# Substitutions in a two-helix minibinder against an ArsR-type HTH domain protein

The target was an HTH arsR-type domain-containing protein from an unclassified member of Candidatus Saccharibacteria; the sequence used may be one domain of it.

Target sequence: MYEKIFQLQEEVFKVLANQKRLEIIQLLSNNKLCVTEMIDMLGLSQSNLSQHLSLMRRAGLLKVTKNGTKVYYQLTDSKLAELVFSVRDFLIDHEQLDDETKQYFTKPQQLYPLAKDAVCGMRLSAARASYHTEYNEQEYFFCASGCHDLFVDNPQKYAMQNSKHKEMFSEQQN

Starting binder, a minibinder of 79 residues: NKELEEARALLLSQMKQVYNKIQALYARLQELLAQGGKENEEEADRVFNDLNKYQVEFDELERRLDRVEREMEEERRQQ

Predicted structure:
């Protein structure tokens, strides 16, 4: 029985030994995401992403829930994200990284990479968003300049906006 | 604009068909996961792949619907 835990650990690390699967763990660290959101954030095809998700799900690293038309993936346990972040912290402390790379890794958005565009409702990576602004001491991120401009023109309007199509198809669940 | 109204109706019909497929596939998935075993896990992976494909299709249709509805709104403002 002593050796069995190391065999189980090896299986988990084999699944983690992939750049995209590490990125998936980071994206899911405090969030659940559907396939379409992950495709946009990772730049993967649906087929390629599905292969990664299948490997991770079969290894017990992901759980799945459904809301309306969307199937959401999330980490089985936040300890998986803590593991990946511990390796990142080790690299920051012990590798010779240039100042730009260190600053990128230590930005607060890297702990919470997911944001929601308050104008259109699209979820996006805060670390990769080109458009952002601060309002009432809260950072807002946008998918495009059009959403950014609309928010800046009337921030109070958009801080409370909801998507209309979600309710219509959720009611058709029966 | 008649073309925009026809496009909206077609998109809604297609979205309903895809929605129904997603619901059926998710129900099948829950049966497979509850039964367990290697053969059911392999089939569950195929069902997950199909679910992922239909989610992408549904979201594409939703984006097209949003564009059509924004164009219809702009035309009403310019009446």

All structures and binding outcomes reported here were computed, not measured.

## Around the target's Thr69 and Lys70

The first design combined four substitutions, L12F, F48Y, Q55H and F58L, and the predicted call was a large reduction in binding. The starting binder therefore remained the running best. Three of the four positions had been in use. On helix 2 of the binder, Phe48 packed on the target's Arg57 and Val64, Gln55 packed on Lys70 and Val71 and hydrogen-bonded to the backbone of Val71, and Phe58 packed on Thr69. Leu12, on helix 1, had no lasting contact with the target. The model did not place the variant with confidence, so its new contacts could not be read. F58L exchanged an aromatic ring for a smaller aliphatic side chain, which may have weakened the packing there, but the four changes were made together and the loss cannot be assigned to any one of them.

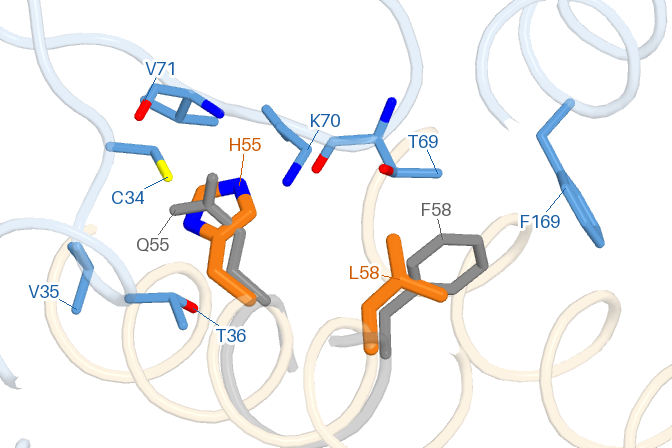
Close-up of Q55H and F58L, with the variant laid onto the earlier design's pose: the old side chains are gray, the new ones orange, and the target's Cys34, Val35, Thr36, Thr69, Lys70, Val71 and Phe169 blue. Here and below, any dashes link polar atoms that lie close in one sampled model; the discussion ignores those that don't recur across predictions.

In the Y19F variant, recognition of the target was predicted to be essentially intact. The substitution was not carried forward, and Tyr19 stayed. This helix 1 residue packed on the target's Thr69. Phenylalanine kept that contact and also reached Phe169. The two side chains differ only by a hydroxyl group, which made no recorded hydrogen bond to the target in the running best, so the aromatic ring probably accounted for most of what this position contributed at that stage.

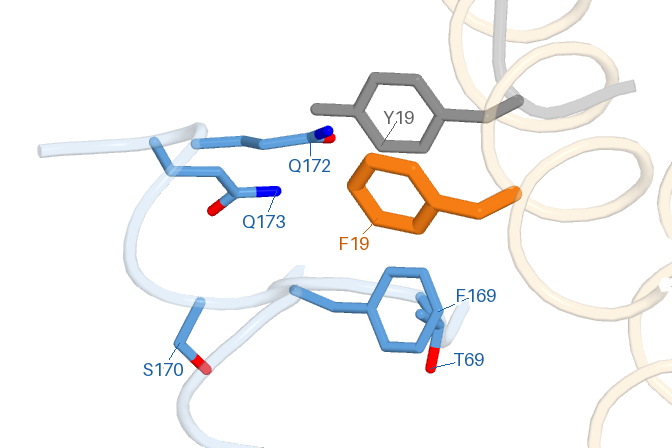
Close-up of Y19F, with the target's Thr69, Phe169, Ser170, Gln172 and Gln173.

For E69Q, near the end of helix 2, the predicted change in binding was none to speak of, and Glu69 was retained. Neither the glutamate nor the glutamine held a steady contact with the target. Removing a negative charge that was not engaged would be expected to matter little, and the prediction agreed.

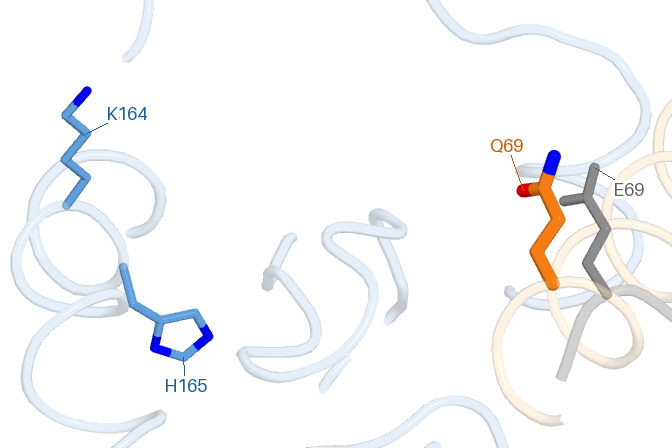
Close-up of E69Q, with the target's Lys164 and His165.

## Around the target's Arg57

Together, F48E, K53Q and E74R left the binder's predicted hold on the target far tighter than that of the running best. All three were carried forward. Phe48 had packed on the target's Arg57 and Val64. Glu48 instead formed a salt bridge with Arg57, hydrogen-bonded to Ser54 and Tyr73, and packed on all three. At position 53, lysine had packed on the target's Gln46, whereas glutamine made only slight contact with it. Position 74 touched nothing steadily before or after. Elsewhere, the binder's Tyr26 gained packing on Val64 and Thr65, and its Leu33 on Arg57, while its Glu41 lost a salt bridge with Arg57. An acid facing an arginine is a natural match of charge, and this is the likeliest source of the gain, although no variant separated F48E from its two companions.

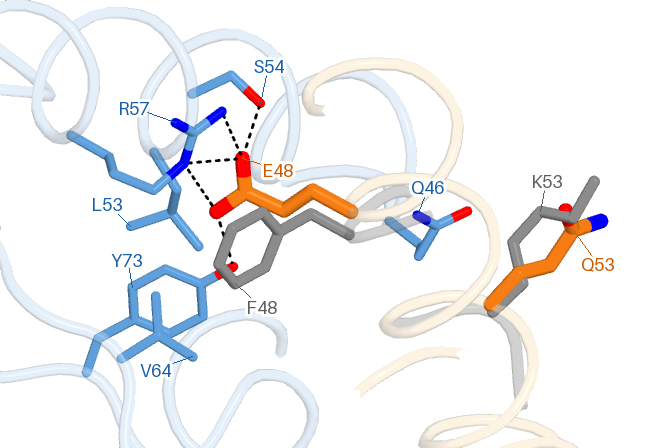
Close-up of F48E and K53Q, with the target's Gln46, Leu53, Ser54, Arg57, Val64 and Tyr73.

In the presence of L33E, binding to the target was predicted to be enhanced, by a plain margin. This single substitution became part of the running best. Leu33, late in helix 1, had packed on the target's Arg57; Glu33 kept that packing and added a salt bridge. The binder's Tyr19 also gained a hydrogen bond to Lys66, Leu29 gained packing on Val64, and Glu41 formed a salt bridge with Arg58, while Val56 lost its packing on Thr36. The opposite charge offered to Arg57 probably explains much of the improvement, since the older contact was not given up to obtain it.

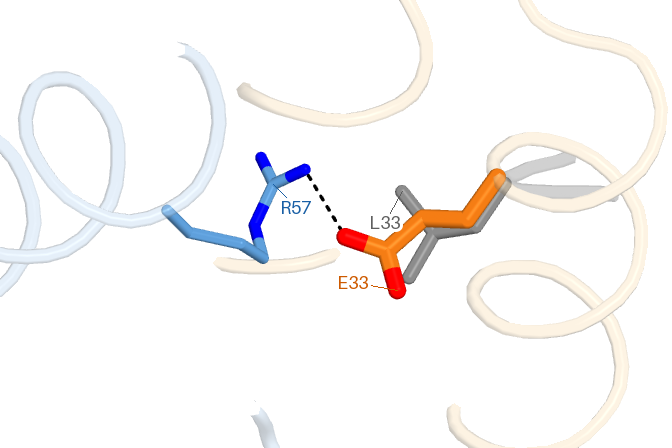
Close-up of L33E, with the target's Arg57.

The next design joined L29Q, E33A, E48I and D59L, and the predicted call was again a large reduction in binding. None of the four was kept. In the running best, the binder's Leu29 packed on the target's Val64, Glu33 and Glu48 both formed salt bridges with Arg57, and Asp59 packed on and hydrogen-bonded to Thr36 while forming a salt bridge with Lys70. No confident placement was obtained for the variant, so the replacement contacts are unknown. Three of the substitutions removed a negative charge that had faced a positive one, and this shared feature may underlie the loss. The individual shares remain unresolved.

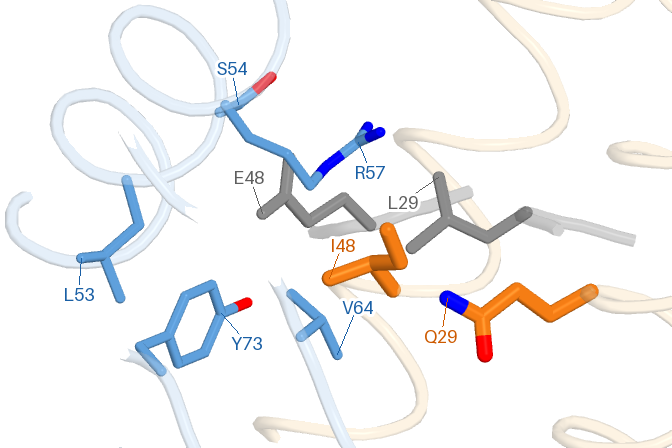
Close-up of E48I and L29Q, with the target's Leu53, Ser54, Arg57, Val64 and Tyr73.

## Between the target's Gln46 and Val71

In the variant carrying E33D, N49I and N52W, recognition of the target was predicted to be far poorer, and the running best was unchanged. Two neighboring turns of helix 2 were affected. Asn49 hydrogen-bonded to the target's Gln46 through both its backbone and its side chain, and packed on Ser50. Asn52 packed on Val35 and Gln46 and hydrogen-bonded to Ser50 and Tyr73. E33D kept the negative charge near Arg57 on a shorter side chain. The variant's pose was too uncertain to interpret. Isoleucine cannot replace the side-chain hydrogen bond of Asn49, and tryptophan is much bulkier than Asn52; either could have contributed, but the combination does not show which did.

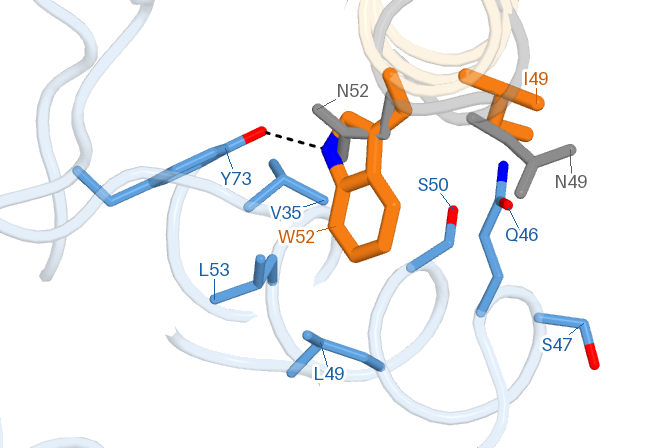
Close-up of N52W and N49I, with the target's Val35, Gln46, Ser47, Leu49, Ser50, Leu53 and Tyr73.

For Y26P, L29G and E41S taken together, the predicted change in binding was a large decrease. The binder's Tyr26, Leu29 and Glu41 were all retained. Here the modelled contacts could be followed. Tyr26 had packed on the target's Val64, Thr65 and Lys66, and proline kept only Lys66. Leu29 had packed on Val64, and glycine touched nothing steadily. Glu41 had packed on Arg58 and formed a salt bridge with it, whereas Ser41 made only a backbone hydrogen bond to that residue. Beyond the edited positions, Ile22 gained packing on Thr69, but Tyr19 lost its hydrogen bond to Lys66, Glu33 its packing on Arg57, and Gln55 its hydrogen bond to the backbone of Thr69. The smaller side chains probably left too little contact surface, though the three effects cannot be separated.

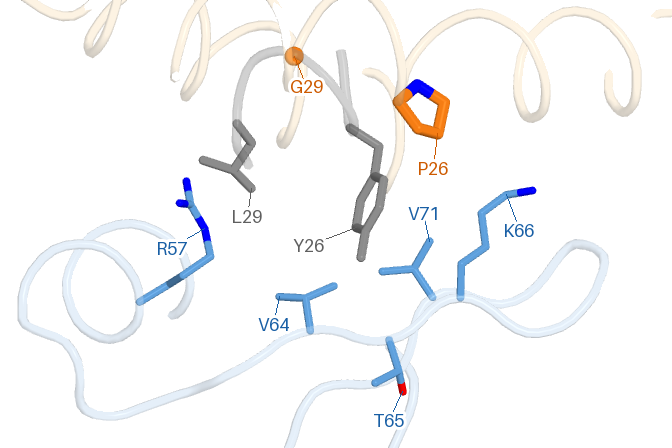
Close-up of Y26P and L29G, with the target's Arg57, Val64, Thr65, Lys66 and Val71.

Q55M, tested alone, left the predicted hold of the binder on the target far looser than in the running best, so Gln55 stayed. The glutamine side chain hydrogen-bonded to the backbone of the target's Thr69 and Val71 and packed on Lys70. The model gave no reliable pose for the methionine variant. Methionine is of similar length but lacks the amide, so the loss of those hydrogen bonds is the most plausible reason for the decline.

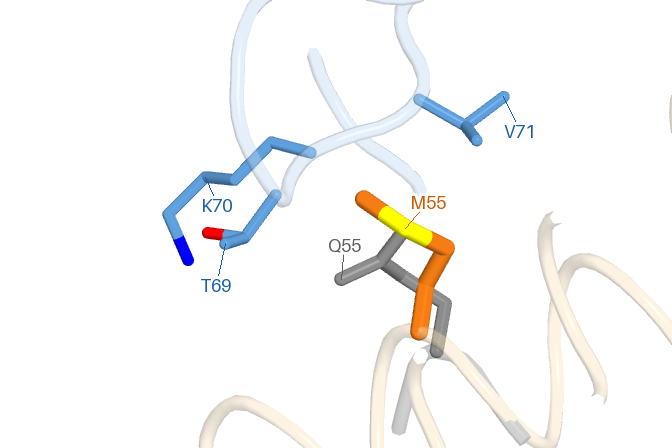
Close-up of Q55M, with the variant laid onto the earlier design's pose and the target's Thr69, Lys70 and Val71.

In the presence of N52A, binding to the target was predicted to be greatly diminished, and the substitution was dropped. Ala52 still packed on the target's Val35 and Gln46, but the hydrogen bonds of Asn52 to Ser50 and Tyr73 were gone. Around it, the binder's Tyr26 and Gln55 gained packing on Val71, and Val56 on Thr36. Tyr19 lost its hydrogen bond to Lys66, Leu29 its packing on Val64, and Gln55 its hydrogen bond to the backbone of Thr69. With the local packing largely preserved, the missing polar contacts are the likelier cause.

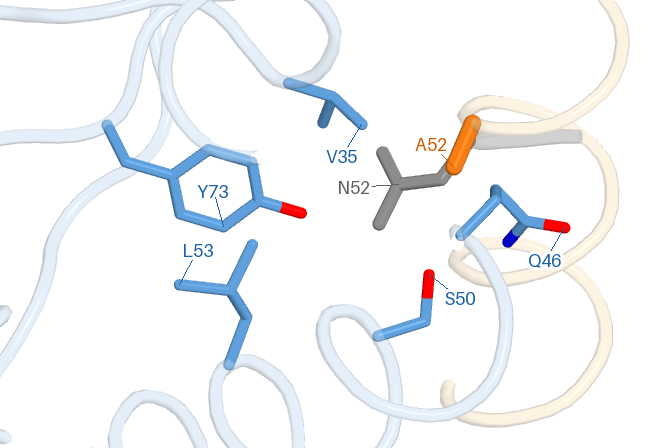
Close-up of N52A, with the target's Val35, Gln46, Ser50, Leu53 and Tyr73.

N49D was examined next, and the predicted call was a strong reduction in binding; Asn49 was therefore kept. Its hydrogen bonds to the target's Gln46, from backbone and side chain, and its packing on Ser50 have no readable counterpart in the variant, which was not confidently placed. Aspartate is nearly the same size as asparagine but carries a negative charge in place of a neutral amide. The amide itself therefore appears to suit this position.

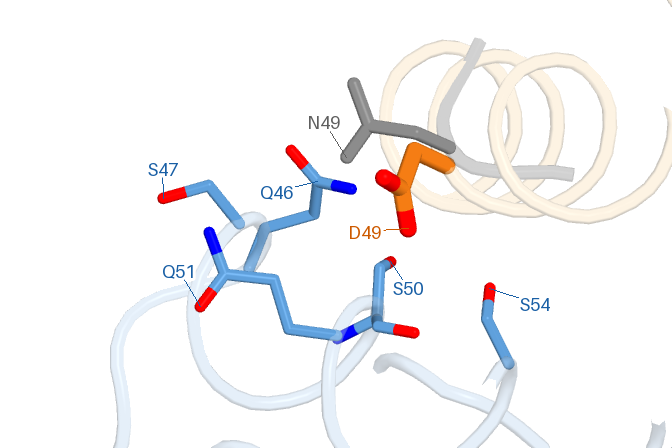
Close-up of N49D, with the variant laid onto the earlier design's pose and the target's Gln46, Ser47, Ser50, Gln51 and Ser54.

## From the target's Thr36 to its Arg58

In the D59S variant, recognition of the target was predicted to be about as good as before. The running best kept Asp59. Serine preserved the packing on the target's Thr36 but lost the hydrogen bond to it and the salt bridge with Lys70. Elsewhere, the binder's Gln55 gained packing on Val71 and Leu29 lost packing on Val64. The salt bridge with Lys70 thus seems to have added little on its own, perhaps because a small polar side chain is enough beside Thr36.

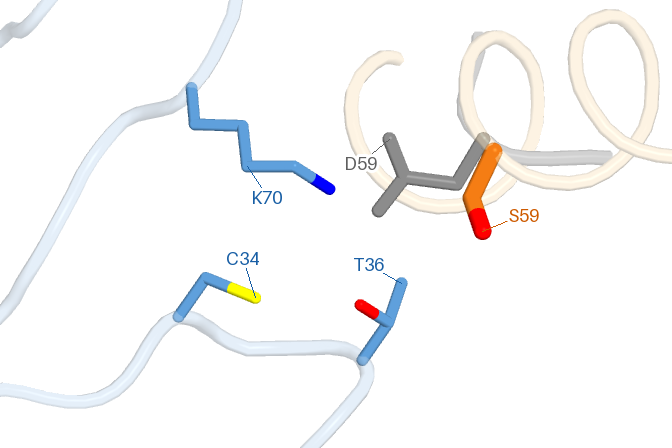
Close-up of D59S, with the target's Cys34, Thr36 and Lys70.

For the combination of Q23R, L29I, D45T and E48D, the predicted change in binding was a large decrease, and all four were set aside. In the running best, the binder's Gln23 hydrogen-bonded to the target's Lys66, and Leu29 packed on Val64. Asp45 packed on Ser54 and Arg58 and formed salt bridges with Arg57 and Arg58. Glu48 held Arg57, Ser54 and Tyr73 as described above. The variant's own contacts could not be established. Q23R brought a positive charge toward a lysine and D45T removed a negative one facing two arginines, so poorer charge matching is a reasonable suspicion. E48D kept its charge but shortened the side chain, and its share is unknown.

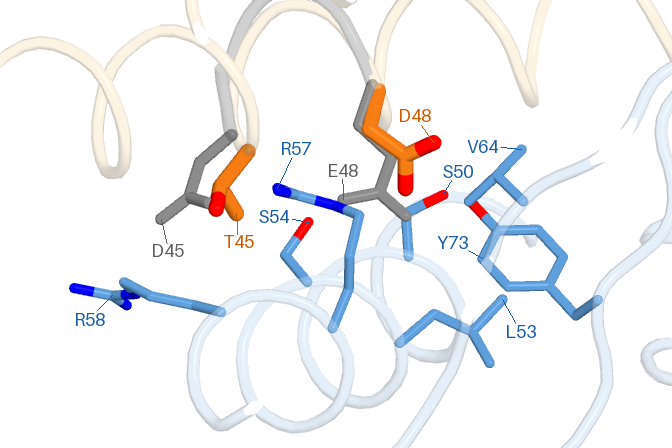
Close-up of E48D and D45T, with the variant laid onto the earlier design's pose and the target's Ser50, Leu53, Ser54, Arg57, Arg58, Val64 and Tyr73.

N52L left the predicted hold of the binder on the target looser than in the running best, by a plain rather than a large margin, and Asn52 was retained. Leucine packed on the target's Val35, Gln46, Ser50 and Tyr73, a broader set than asparagine had packed on, but it made no hydrogen bonds to Ser50 or Tyr73. The binder's Asn49 gained a hydrogen bond to Ser50 and Gln55 gained packing on Val35, while Tyr19 lost its hydrogen bond to Lys66 and Leu29 its packing on Val64. Added nonpolar contact apparently did not compensate for the lost polar ones.

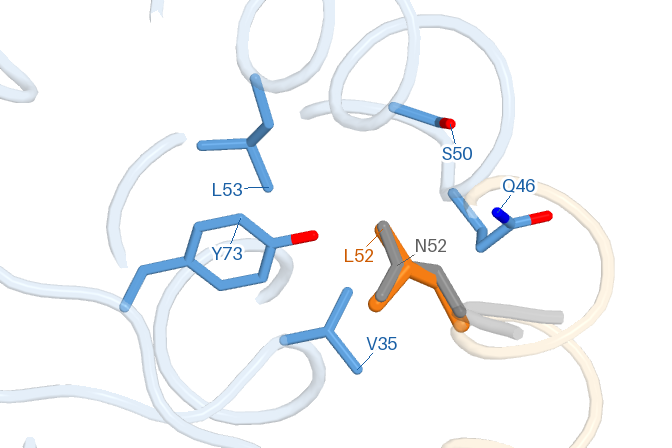
Close-up of N52L, with the target's Val35, Gln46, Ser50, Leu53 and Tyr73.

## Along both helices, from Gln23 to Asp66

In the presence of Q23E, A44E, L51M and D66F, binding to the target was predicted to be enhanced, by a plain margin, and all four were carried forward. Glu23 packed on the target's Lys66, to which Gln23 had hydrogen-bonded. Ala44 had made only marginal contact with Arg57, and Glu44 formed a salt bridge with it. Met51 packed on Val71 just as Leu51 had. Asp66 had made no steady contact, whereas Phe66 packed on Cys120, Cys147 and Leu150. Nearby, the binder's Arg70 gained packing on the target's Asp149 and a salt bridge with it. Leu29 shifted its packing from Val64 to Arg57, and Glu33 lost its packing on Arg57. The new nonpolar contacts of Phe66 and the added charge pairing of Glu44 are the likeliest contributors, but they were not tested apart.

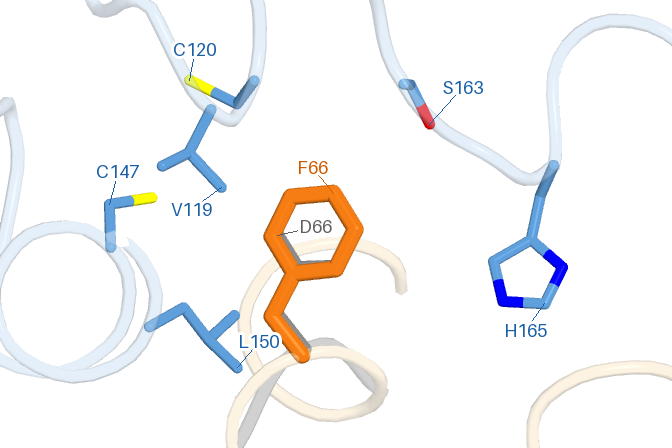
Close-up of D66F, with the old binder laid onto the new pose and the target's Val119, Cys120, Cys147, Leu150, Ser163 and His165.

## The overall best design

This last design was the overall best, and its predicted binding was far better than that of the starting binder. It carried F48E, K53Q, E74R, L33E, Q23E, A44E, L51M and D66F, and its interface was modelled with confidence.

Final binder: NKELEEARALLLSQMKQVYNKIEALYARLQELEAQGGKENEEEEDRVENDMNQYQVEFDELERRLFRVEREMERERRQQ

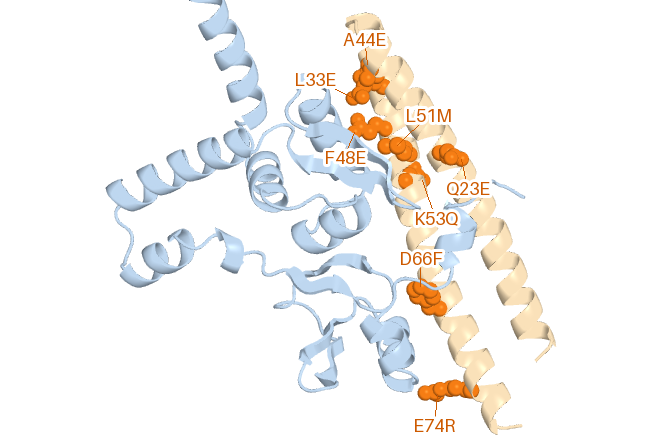
The whole final complex, with the target pale blue, the binder pale orange, and the side chains that differ from the start shown as orange spheres.

## What this target wants from a binder

The predictions favor acidic side chains facing the target's Arg57 and Arg58. Glu33 has the clearest support, having been tested alone; Glu48 and Glu44 arrived in successful combinations, and Glu41 and Asp45 were lost only in unsuccessful ones. Uncharged replacements at these positions are best avoided.

The middle of helix 2 favors amides. Asn49, Asn52 and Gln55 each lost predicted binding when substituted singly, whether the replacement was charged at position 49, small or nonpolar at 52, or nonpolar at 55. Size and packing alone did not substitute for them.

Near Thr69 and Lys66, an aromatic residue is favored at position 19, where tyrosine and phenylalanine scored alike. Tyr26 and Phe58 also make contacts worth keeping, though their value was never isolated. Toward the end of helix 2, Phe66 suggests that a large nonpolar side chain suits the surface formed by Cys120, Cys147 and Leu150. Position 59 is more forgiving: serine served about as well as aspartate, while leucine was tried only within a failed combination.